A nanobody against a BrnT family toxin

The target is a BrnT family toxin from Acidobacteriaceae, or possibly one domain of it: MFDWDEANISHIARHDITPEEAEHVLLNDPLELMVQIHGDEERVLHVGATKALRYLVVLTTWREERLRVVTAYEAPRALRLKYIQGQRRQ

The starting design is a nanobody: QVQLQESGGGLVMTGGSLRLSCAVSGRTYSLSRLAWFRQAPGKEREFVSGMNGLSGKTYSADSVKDRFTISRDKTKNTVYLQMNSLKPEDTAVYYCAAVRYFDGFGYGDPNEYDYWGQGTQVTVSS

Computed backbone of the complex, before any changes:
């Protein structure tokens, strides 16, 4: 399912983001924006909200059948607004 | 990369049930959205039911939400559509669709889906 280890847990902790917060964004209808290519892997950028209405960007890659969070950070205002606007179109 | 193959269509009486299957092969773990669409002759392809590939959360069109259920068996890489209380207006070709990432909003736009099966015919007689 999710691919957590000390490296990516500590990396997102630099932004005060927990694995639980990143997972919540990914599991609750995030806006998926783009595919980035980094070396041999595709990365997907997601925008969404935590339970506490923090708006995050969460960047992921697939490691076989496990989803790895590469990084996560507070969403810039433009992406936050795009996500909020998208939720209202449902 | 990803291939979809529907099965389970056929002729059924009004009030009957069918279960459609969609075999999914290739790089299946990265699919963001999975959905069933249908198209009756002379009509636009319309959304029936869909699923978030990661969370498993499901969505259905209002016209079918009390009668049709989408589900997935990841161990068999198969998506199902259970159709109950079938009506003549459910007669259509049913398509399985998928996409690796989704940069739009609702599940109902067929242009958001990159992978399609060939379709399976469902005919509901009076």
């Amino acid at each position: 399912m999710f691919d957590w280890d000390e490296a990516n847990i500590s990396h997102i902790a630099r932004h005060d983001i927990t694995p639980e917060e990143a997972e919540h964004v990914l599991l609750n209808d995030p806006l998926e924006l783009m595919v980035q290519i980094h070396g041999d892997e595709e990365r997907v950028l997601h925008v969404g909200a935590t339970k506490a209405l923090r708006y995050l960007v969460v960047l992921t890659t697939w490691r076989e059948e496990r989803l790895r969070v590469v990084t996560a950070y507070e969403a810039p205002r433009a992406l936050r607004l795009k996500y909020i606007q998208g939720q209202r179109r449902q | 990369q990803v291939q979809l193959q529907e099965s389970g269509g056929g002729l059924v009486m009004t009030g009957g049930s069918l279960r459609l299957s969609c075999a999914v092969s290739g790089r299946t773990y990265s699919l963001s959205r999975l959905a069933w669409f249908r198209q009756a002759p002379g009509k636009e392809r319309e959304f029936v039911s869909g699923m978030n590939g990661l969370s498993g959360k499901t969505y259905s069109a209002d016209s079918v939400k009390d009668r049709f259920t989408i589900s997935r068996d990841k161990t068999k890489n198969t998506v199902y559509l259970q159709m109950n209380s079938l009506k003549p207006e459910d007669t259509a070709v049913y398509y399985c669709a998928a996409v690796r990432y989704f940069d739009g909003f609702g599940y109902g736009d067929p242009n958001e889906y990159d992978y399609w099966g060939q379709g399976t015919q469902v005919t509901v007689s009076s």

All three binding loops meet the toxin. In CDR1, Y29 and S30 rest on the target's W62, and S32 hydrogen-bonds to the target's E32. In CDR2, L54 lies against the target's M1, L26, L27 and L67, while K57 and Y59 engage the target's D29. CDR3 follows the target strand from L31 to V35, with R100 forming a salt bridge to the target's E42 and F105 reaching a neighboring helix. Residues are numbered sequentially along each chain, not by an antibody convention.

Every structure and change in binding described here is computed, not measured. Each variant is built from, and compared with, the best design so far, called the baseline.

Should the binder carry S32->I/F102->Y, its affinity is predicted to fall sharply. The variant has no reliable placement on the toxin. Isoleucine cannot reproduce the serine's hydrogen bond to the target's E32, whereas tyrosine retains the backbone through which F102 bonds to that residue. This casts suspicion on position 32, though the pair cannot settle it.

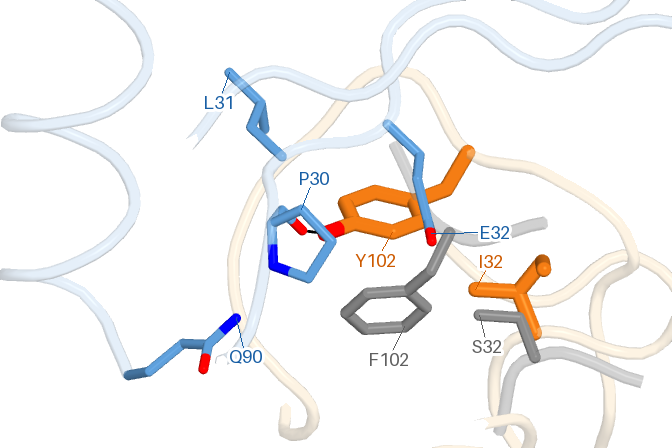
F102->Y and S32->I near the target's L31 and E32, with old side chains in gray, new ones in orange and target residues in blue. Here and below, any dashes link polar atoms that lie close in one sampled model; some don't hold up in repeat predictions, and the text doesn't count them.

One would expect the Y29->K/L54->Y variant to bind far more weakly than the baseline. Again no dependable pose emerges. Lysine removes the ring lying on the target's W62, E64 and E65, and tyrosine brings bulk and a hydroxyl to the hydrophobic patch that leucine covered. Either could be responsible.

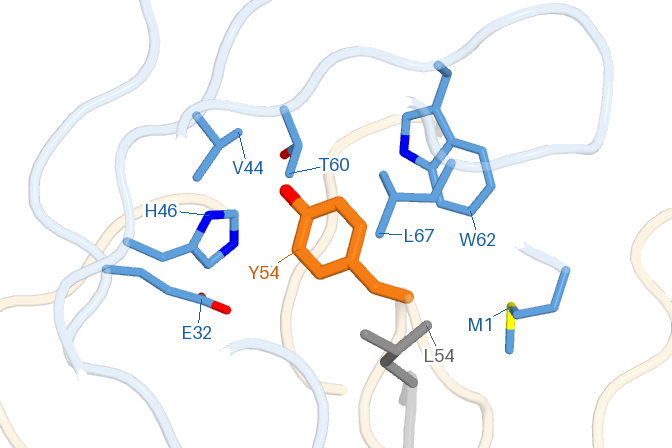
L54->Y with the target's M1, W62, L67 and nearby residues.

In terms of predicted binding, S30->E/F102->Y is a large improvement, and it becomes the baseline. The replaced residues keep their contacts, position 30 with the target's W62 and position 102 with the target's E32. New hydrogen bonds appear elsewhere, from the binder's Y29 to the backbone of the target's E64, and between the backbones of the binder's G104 and the target's E32. The loops may be better seated, but neither replacement can be credited alone. Since Y102 is acceptable here, S32->I is the likelier cause of the first variant's loss.

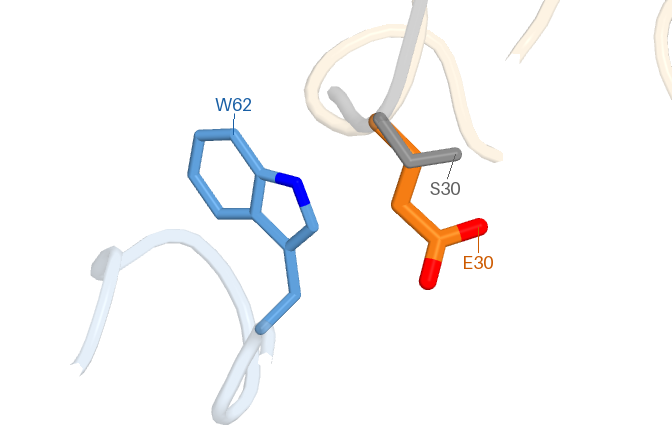
S30->E beside the target's W62.

Should the binder carry R33->L, its computed affinity drops steeply. In the baseline, this CDR1 arginine forms a salt bridge with the target's E32. Leucine offers neither charge nor hydrogen-bond donors, and the pose becomes uncertain, suggesting that the glutamate needs a complementary partner.

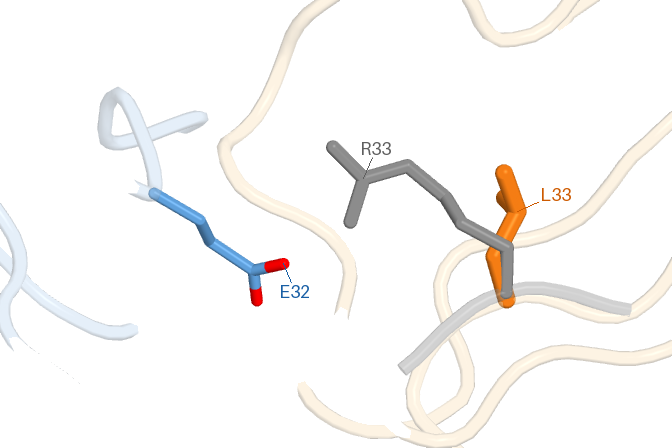
R33->L, laid onto the baseline's pose, with the target's E32.

One would expect the D103->F variant to bind more tightly, and it is carried forward. Aspartate only grazed the target's E32 and L33, whereas phenylalanine lies along E32, L33, M34 and V35. A nonpolar surface plausibly suits this stretch better than a carboxylate beside a glutamate. The binder's Y101 also shifts, giving up contacts with the target's E32, L33 and M34 and gaining a hydrogen bond to its E42.

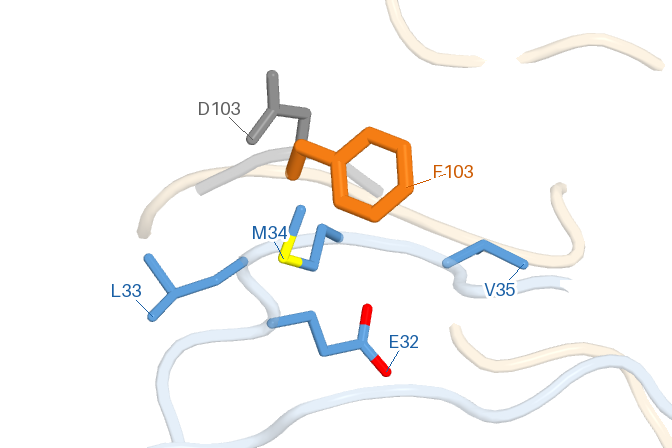
D103->F along the target's E32, L33, M34 and V35.

In terms of predicted binding, G104->A/E112->L is an improvement, and both replacements join the baseline. The contacts do not explain it. Alanine, like glycine, just brushes the target's L31 and E32, and position 112 has no lasting contact in either form. A stiffer CDR3, or less negative charge near an acidic surface, might contribute.

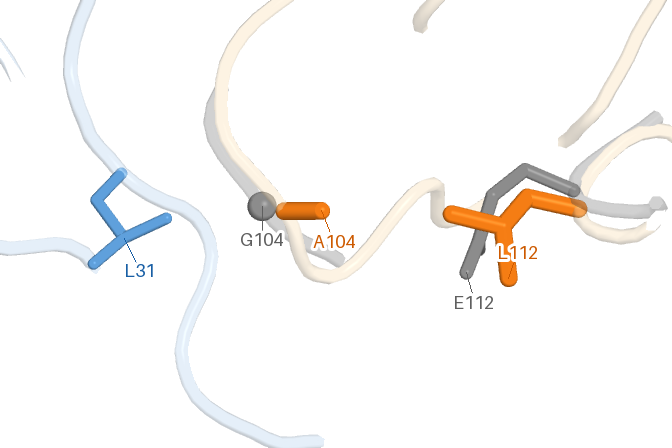
G104->A and E112->L, with the target's L31.

Should the binder carry E30->I, its affinity is predicted to hold about steady, so E30 stays. Both side chains rest on the target's W62. The contact apparently needs no charge, since the carbon portion of either residue can lie against the indole ring.

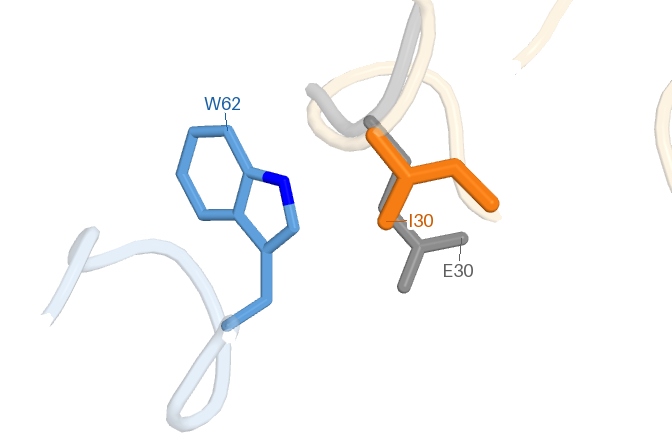
E30->I beside the target's W62.

One would expect the E30->N/L54->E variant to bind much more weakly. It finds no convincing pose. Asparagine alters the contact with the target's W62, while glutamate puts a charge against the target's M1, L26, L27 and L67. Burying that charge is the more probable cost, as position 30 has shown some tolerance, but it is not tested alone.

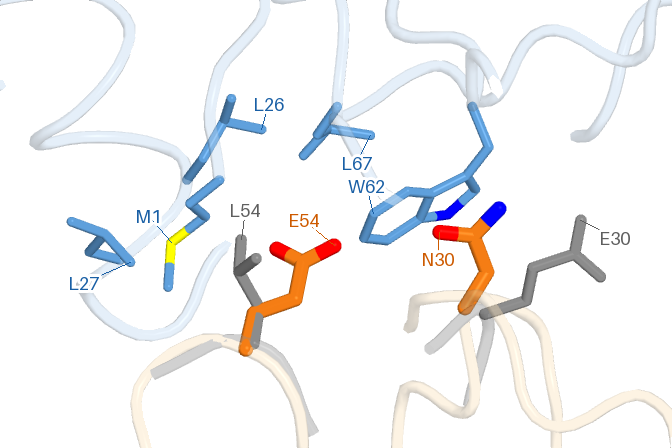
L54->E and E30->N, laid onto the baseline's pose, with the target's M1, L26, L27, W62 and L67.

In terms of predicted binding, Y59->Q/Y107->W is a step backward. The binder's Y59 hydrogen-bonded to the target's D29, and Y107 lightly touched it. Neither new side chain holds a steady contact, and new packing of the binder's K57 on the target's N28 does not appear to compensate. Glutamine can donate a hydrogen bond, but may lack the reach to do so here.

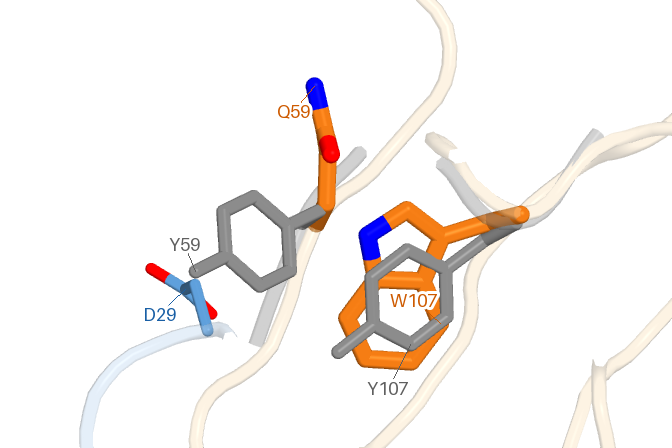
Y59->Q and Y107->W with the target's D29.

Should the binder carry S32->Q/A104->V, its predicted affinity falls a long way. No trustworthy pose remains. Glutamine is much longer than the serine that bonded to the target's E32, and valine adds a branch where alanine skimmed the target's L31 and E32. Crowding at either site is plausible. Both larger residues tried at position 32 accompany a lost pose, though each comes with a second replacement.

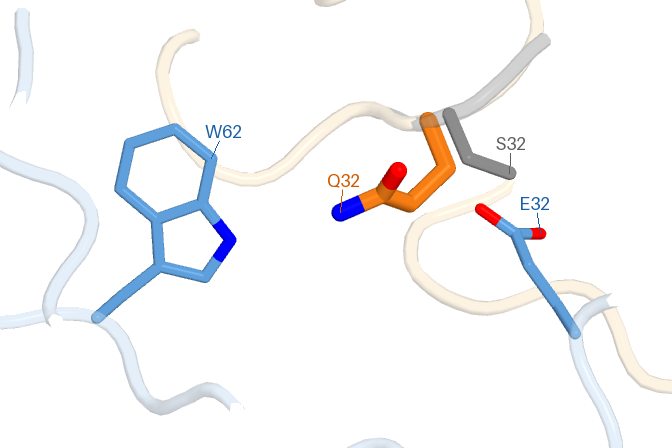
S32->Q with the target's E32 and W62.

One would expect the F103->L variant to bind about as tightly as the baseline, which keeps F103. Leucine still packs against the target's E32 and M34, though no longer against L33 and V35. A sizeable hydrophobic side chain seems sufficient, with or without a ring.

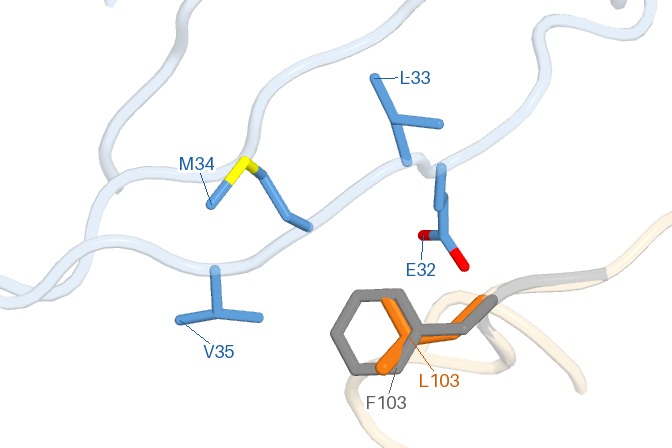
F103->L along the target's E32, L33, M34 and V35.

In terms of predicted binding, F103->N is a setback. Asparagine makes only glancing contact with the target's E32 and L33, much as aspartate did. The binder's Y101 returns to that strand and loses its bond to the target's E42, and the binder's R33 loses its salt bridge. Since asparagine is neutral, the earlier gain at position 103 probably owes more to hydrophobic packing than to removal of a charge.

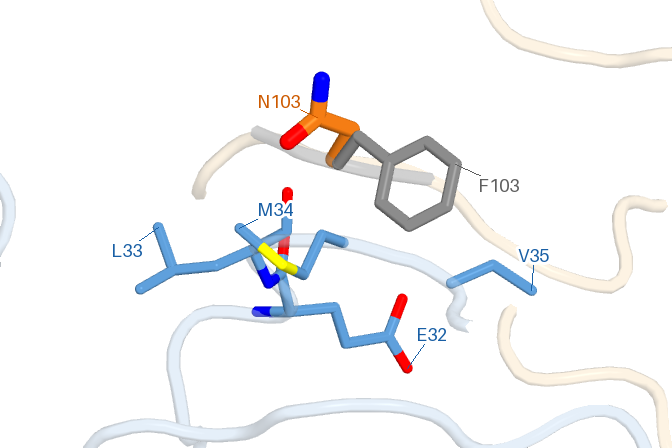
F103->N along the target's E32, L33, M34 and V35.

Should the binder carry Y29->I/F103->L, its affinity is expected to fall sharply. The placement becomes unreliable. Because F103->L alone makes little difference, the likely cause is isoleucine at position 29. It replaces a tyrosine that covered the target's W62, E64 and E65 and hydrogen-bonded to the E64 backbone.

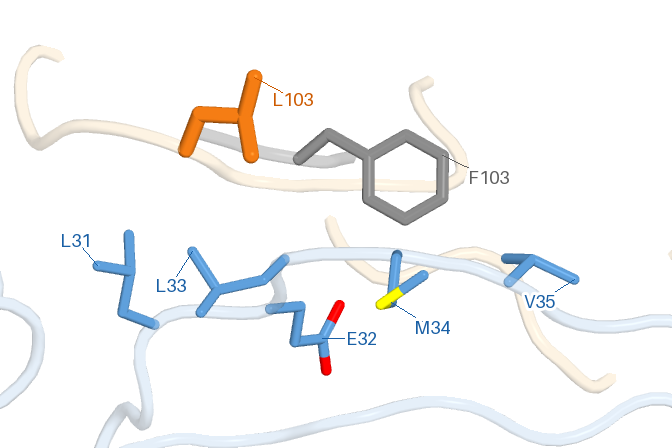
F103->L with the target strand from L31 to V35.

One would expect the Y29->L variant to bind far more weakly. This replacement alone leaves the binder without a credible pose. Leucine has neither a flat ring to lay on the target's W62 nor a polar group for the E64 backbone, so hydrophobicity by itself appears inadequate.

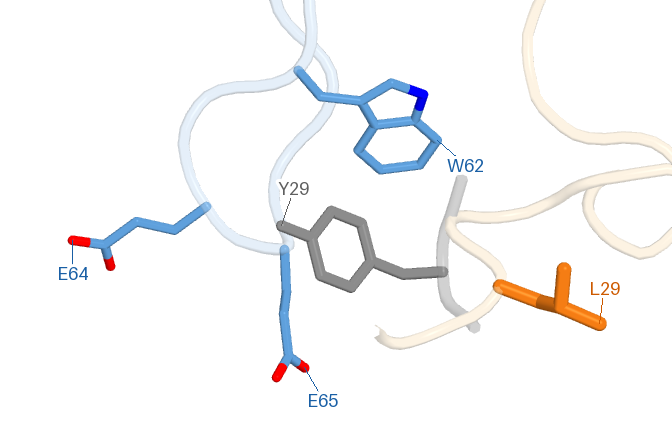
Y29->L, laid onto the baseline's pose, with the target's W62, E64 and E65.

In terms of predicted binding, Y29->V is a step down. Valine still touches the target's W62 and E65 but loses E64 and the hydrogen bond. The binder's E30 also comes close to the target's E42, a potentially repulsive pairing. The contacts do not reveal why valine fares less badly than leucine.

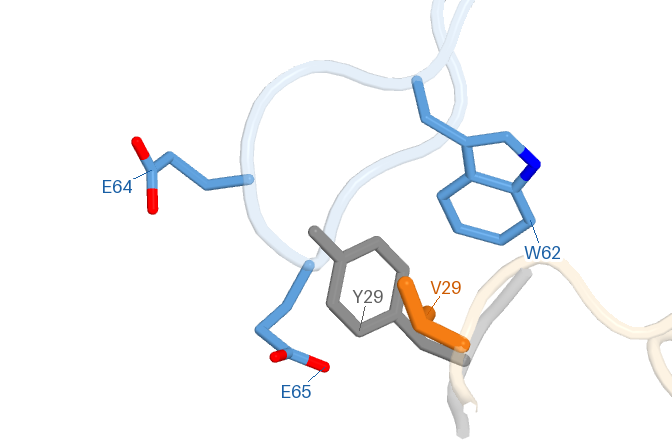
Y29->V with the target's W62, E64 and E65.

Should the binder carry Y29->R, its modelled affinity declines. Arginine keeps the packing on the target's W62, E64 and E65, and even the backbone hydrogen bond, so lost contacts cannot account for the result. Taken together, the replacements at position 29 suggest that tyrosine's rigid aromatic shape matters, even beside acidic residues that might seem to invite a positive charge.

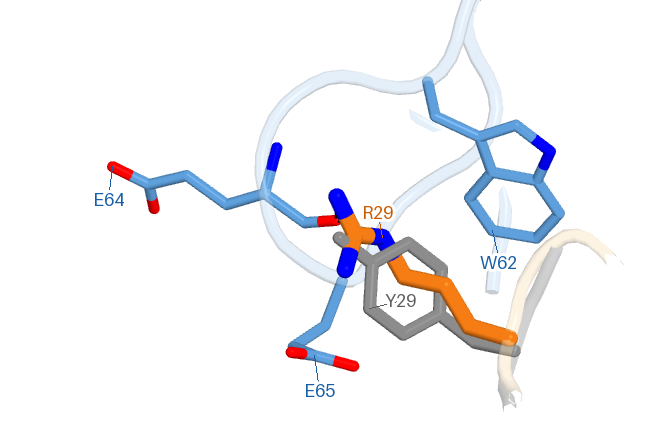
Y29->R with the target's W62, E64 and E65.

One would expect the Y102->H/G106->L variant to bind much more weakly. Histidine preserves the backbone hydrogen bond to the target's E32, while leucine loses glycine's faint contact with the target's Q90. More tellingly, the binder's S32 and R33 both let go of the target's E32. Either replacement might reshape CDR3 enough to disturb these neighbors in CDR1.

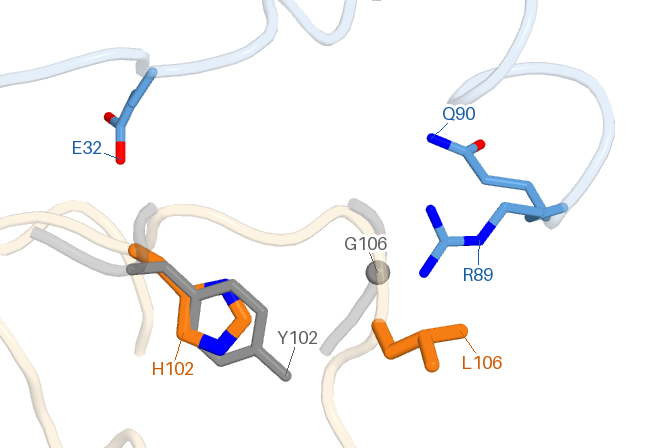
Y102->H and G106->L with the target's E32, R89 and Q90.

In terms of predicted binding, S55->L is a large step backward. Serine sits against the target's L27, which might seem a natural partner for leucine, yet the variant has no well-defined pose. There may be too little room, or the CDR2 turn may depend on a small polar residue.

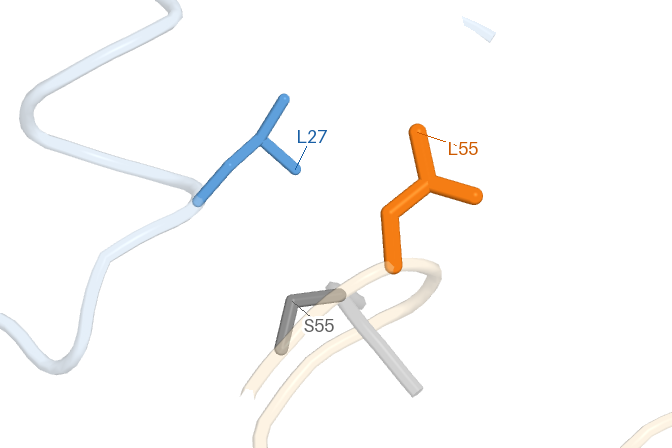
S55->L beside the target's L27.

Should the binder carry L54->F/F105->L, its affinity is predicted to drop greatly. Phenylalanine at position 54 gains the target's F2 and W62 but loses L26. Leucine at position 105 keeps the target's L31, Y83, G86 and Q87 but loses Q90. The binder's N52, Y59 and Y107 make new contacts with the target's D29, while the binder's R33 loses its salt bridge to E32. The binder seems to shift at the expense of that pairing, though which replacement drives this is unknown.

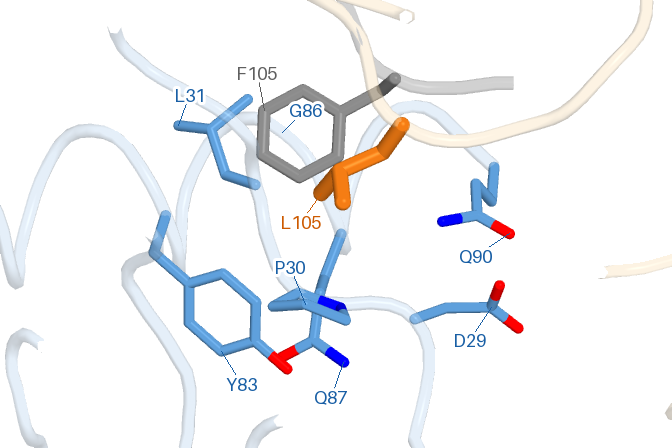
F105->L with the target's L31, Y83, G86, Q87, Q90 and nearby residues.

The best design overall carries S30->E/F102->Y/D103->F/G104->A/E112->L. It has a confidently modelled interface and is predicted to bind far better than the starting design.

Its sequence is: QVQLQESGGGLVMTGGSLRLSCAVSGRTYELSRLAWFRQAPGKEREFVSGMNGLSGKTYSADSVKDRFTISRDKTKNTVYLQMNSLKPEDTAVYYCAAVRYYFAFGYGDPNLYDYWGQGTQVTVSS

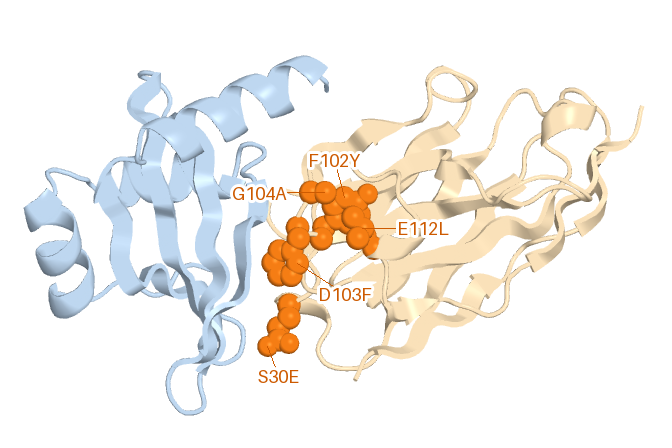
The final complex, with the target in pale blue, the binder in pale orange and side chains that differ from the start as orange spheres.

The predictions favor a binder that surrounds the target's E32 with polar partners: a small hydroxyl at position 32, arginine at 33 and the backbone of 102. Alongside these, position 103 needs a hydrophobic side chain, phenylalanine or leucine, on the strand around the target's M34. The target's W62 and the adjoining loop prefer tyrosine at binder position 29, while position 30 accepts glutamate or isoleucine.

In CDR2, the predictions favor leucine at 54 on the patch around the target's L27, serine at 55, and tyrosine at 59 for the target's D29. In CDR3, the best design retains R100 and Y101 against the target's E42, and F105 between the target's L31 and its helix. Support for positions 32, 54, 59 and 105 comes only from paired replacements, and 100 and 101 are untested.

The changes to avoid, by these predictions, are aliphatic or basic substitutes for Y29, small polar residues at 103, added bulk at 55 and probably 32, a charge or ring at 54, and anything that pulls R33 away from the target's E32.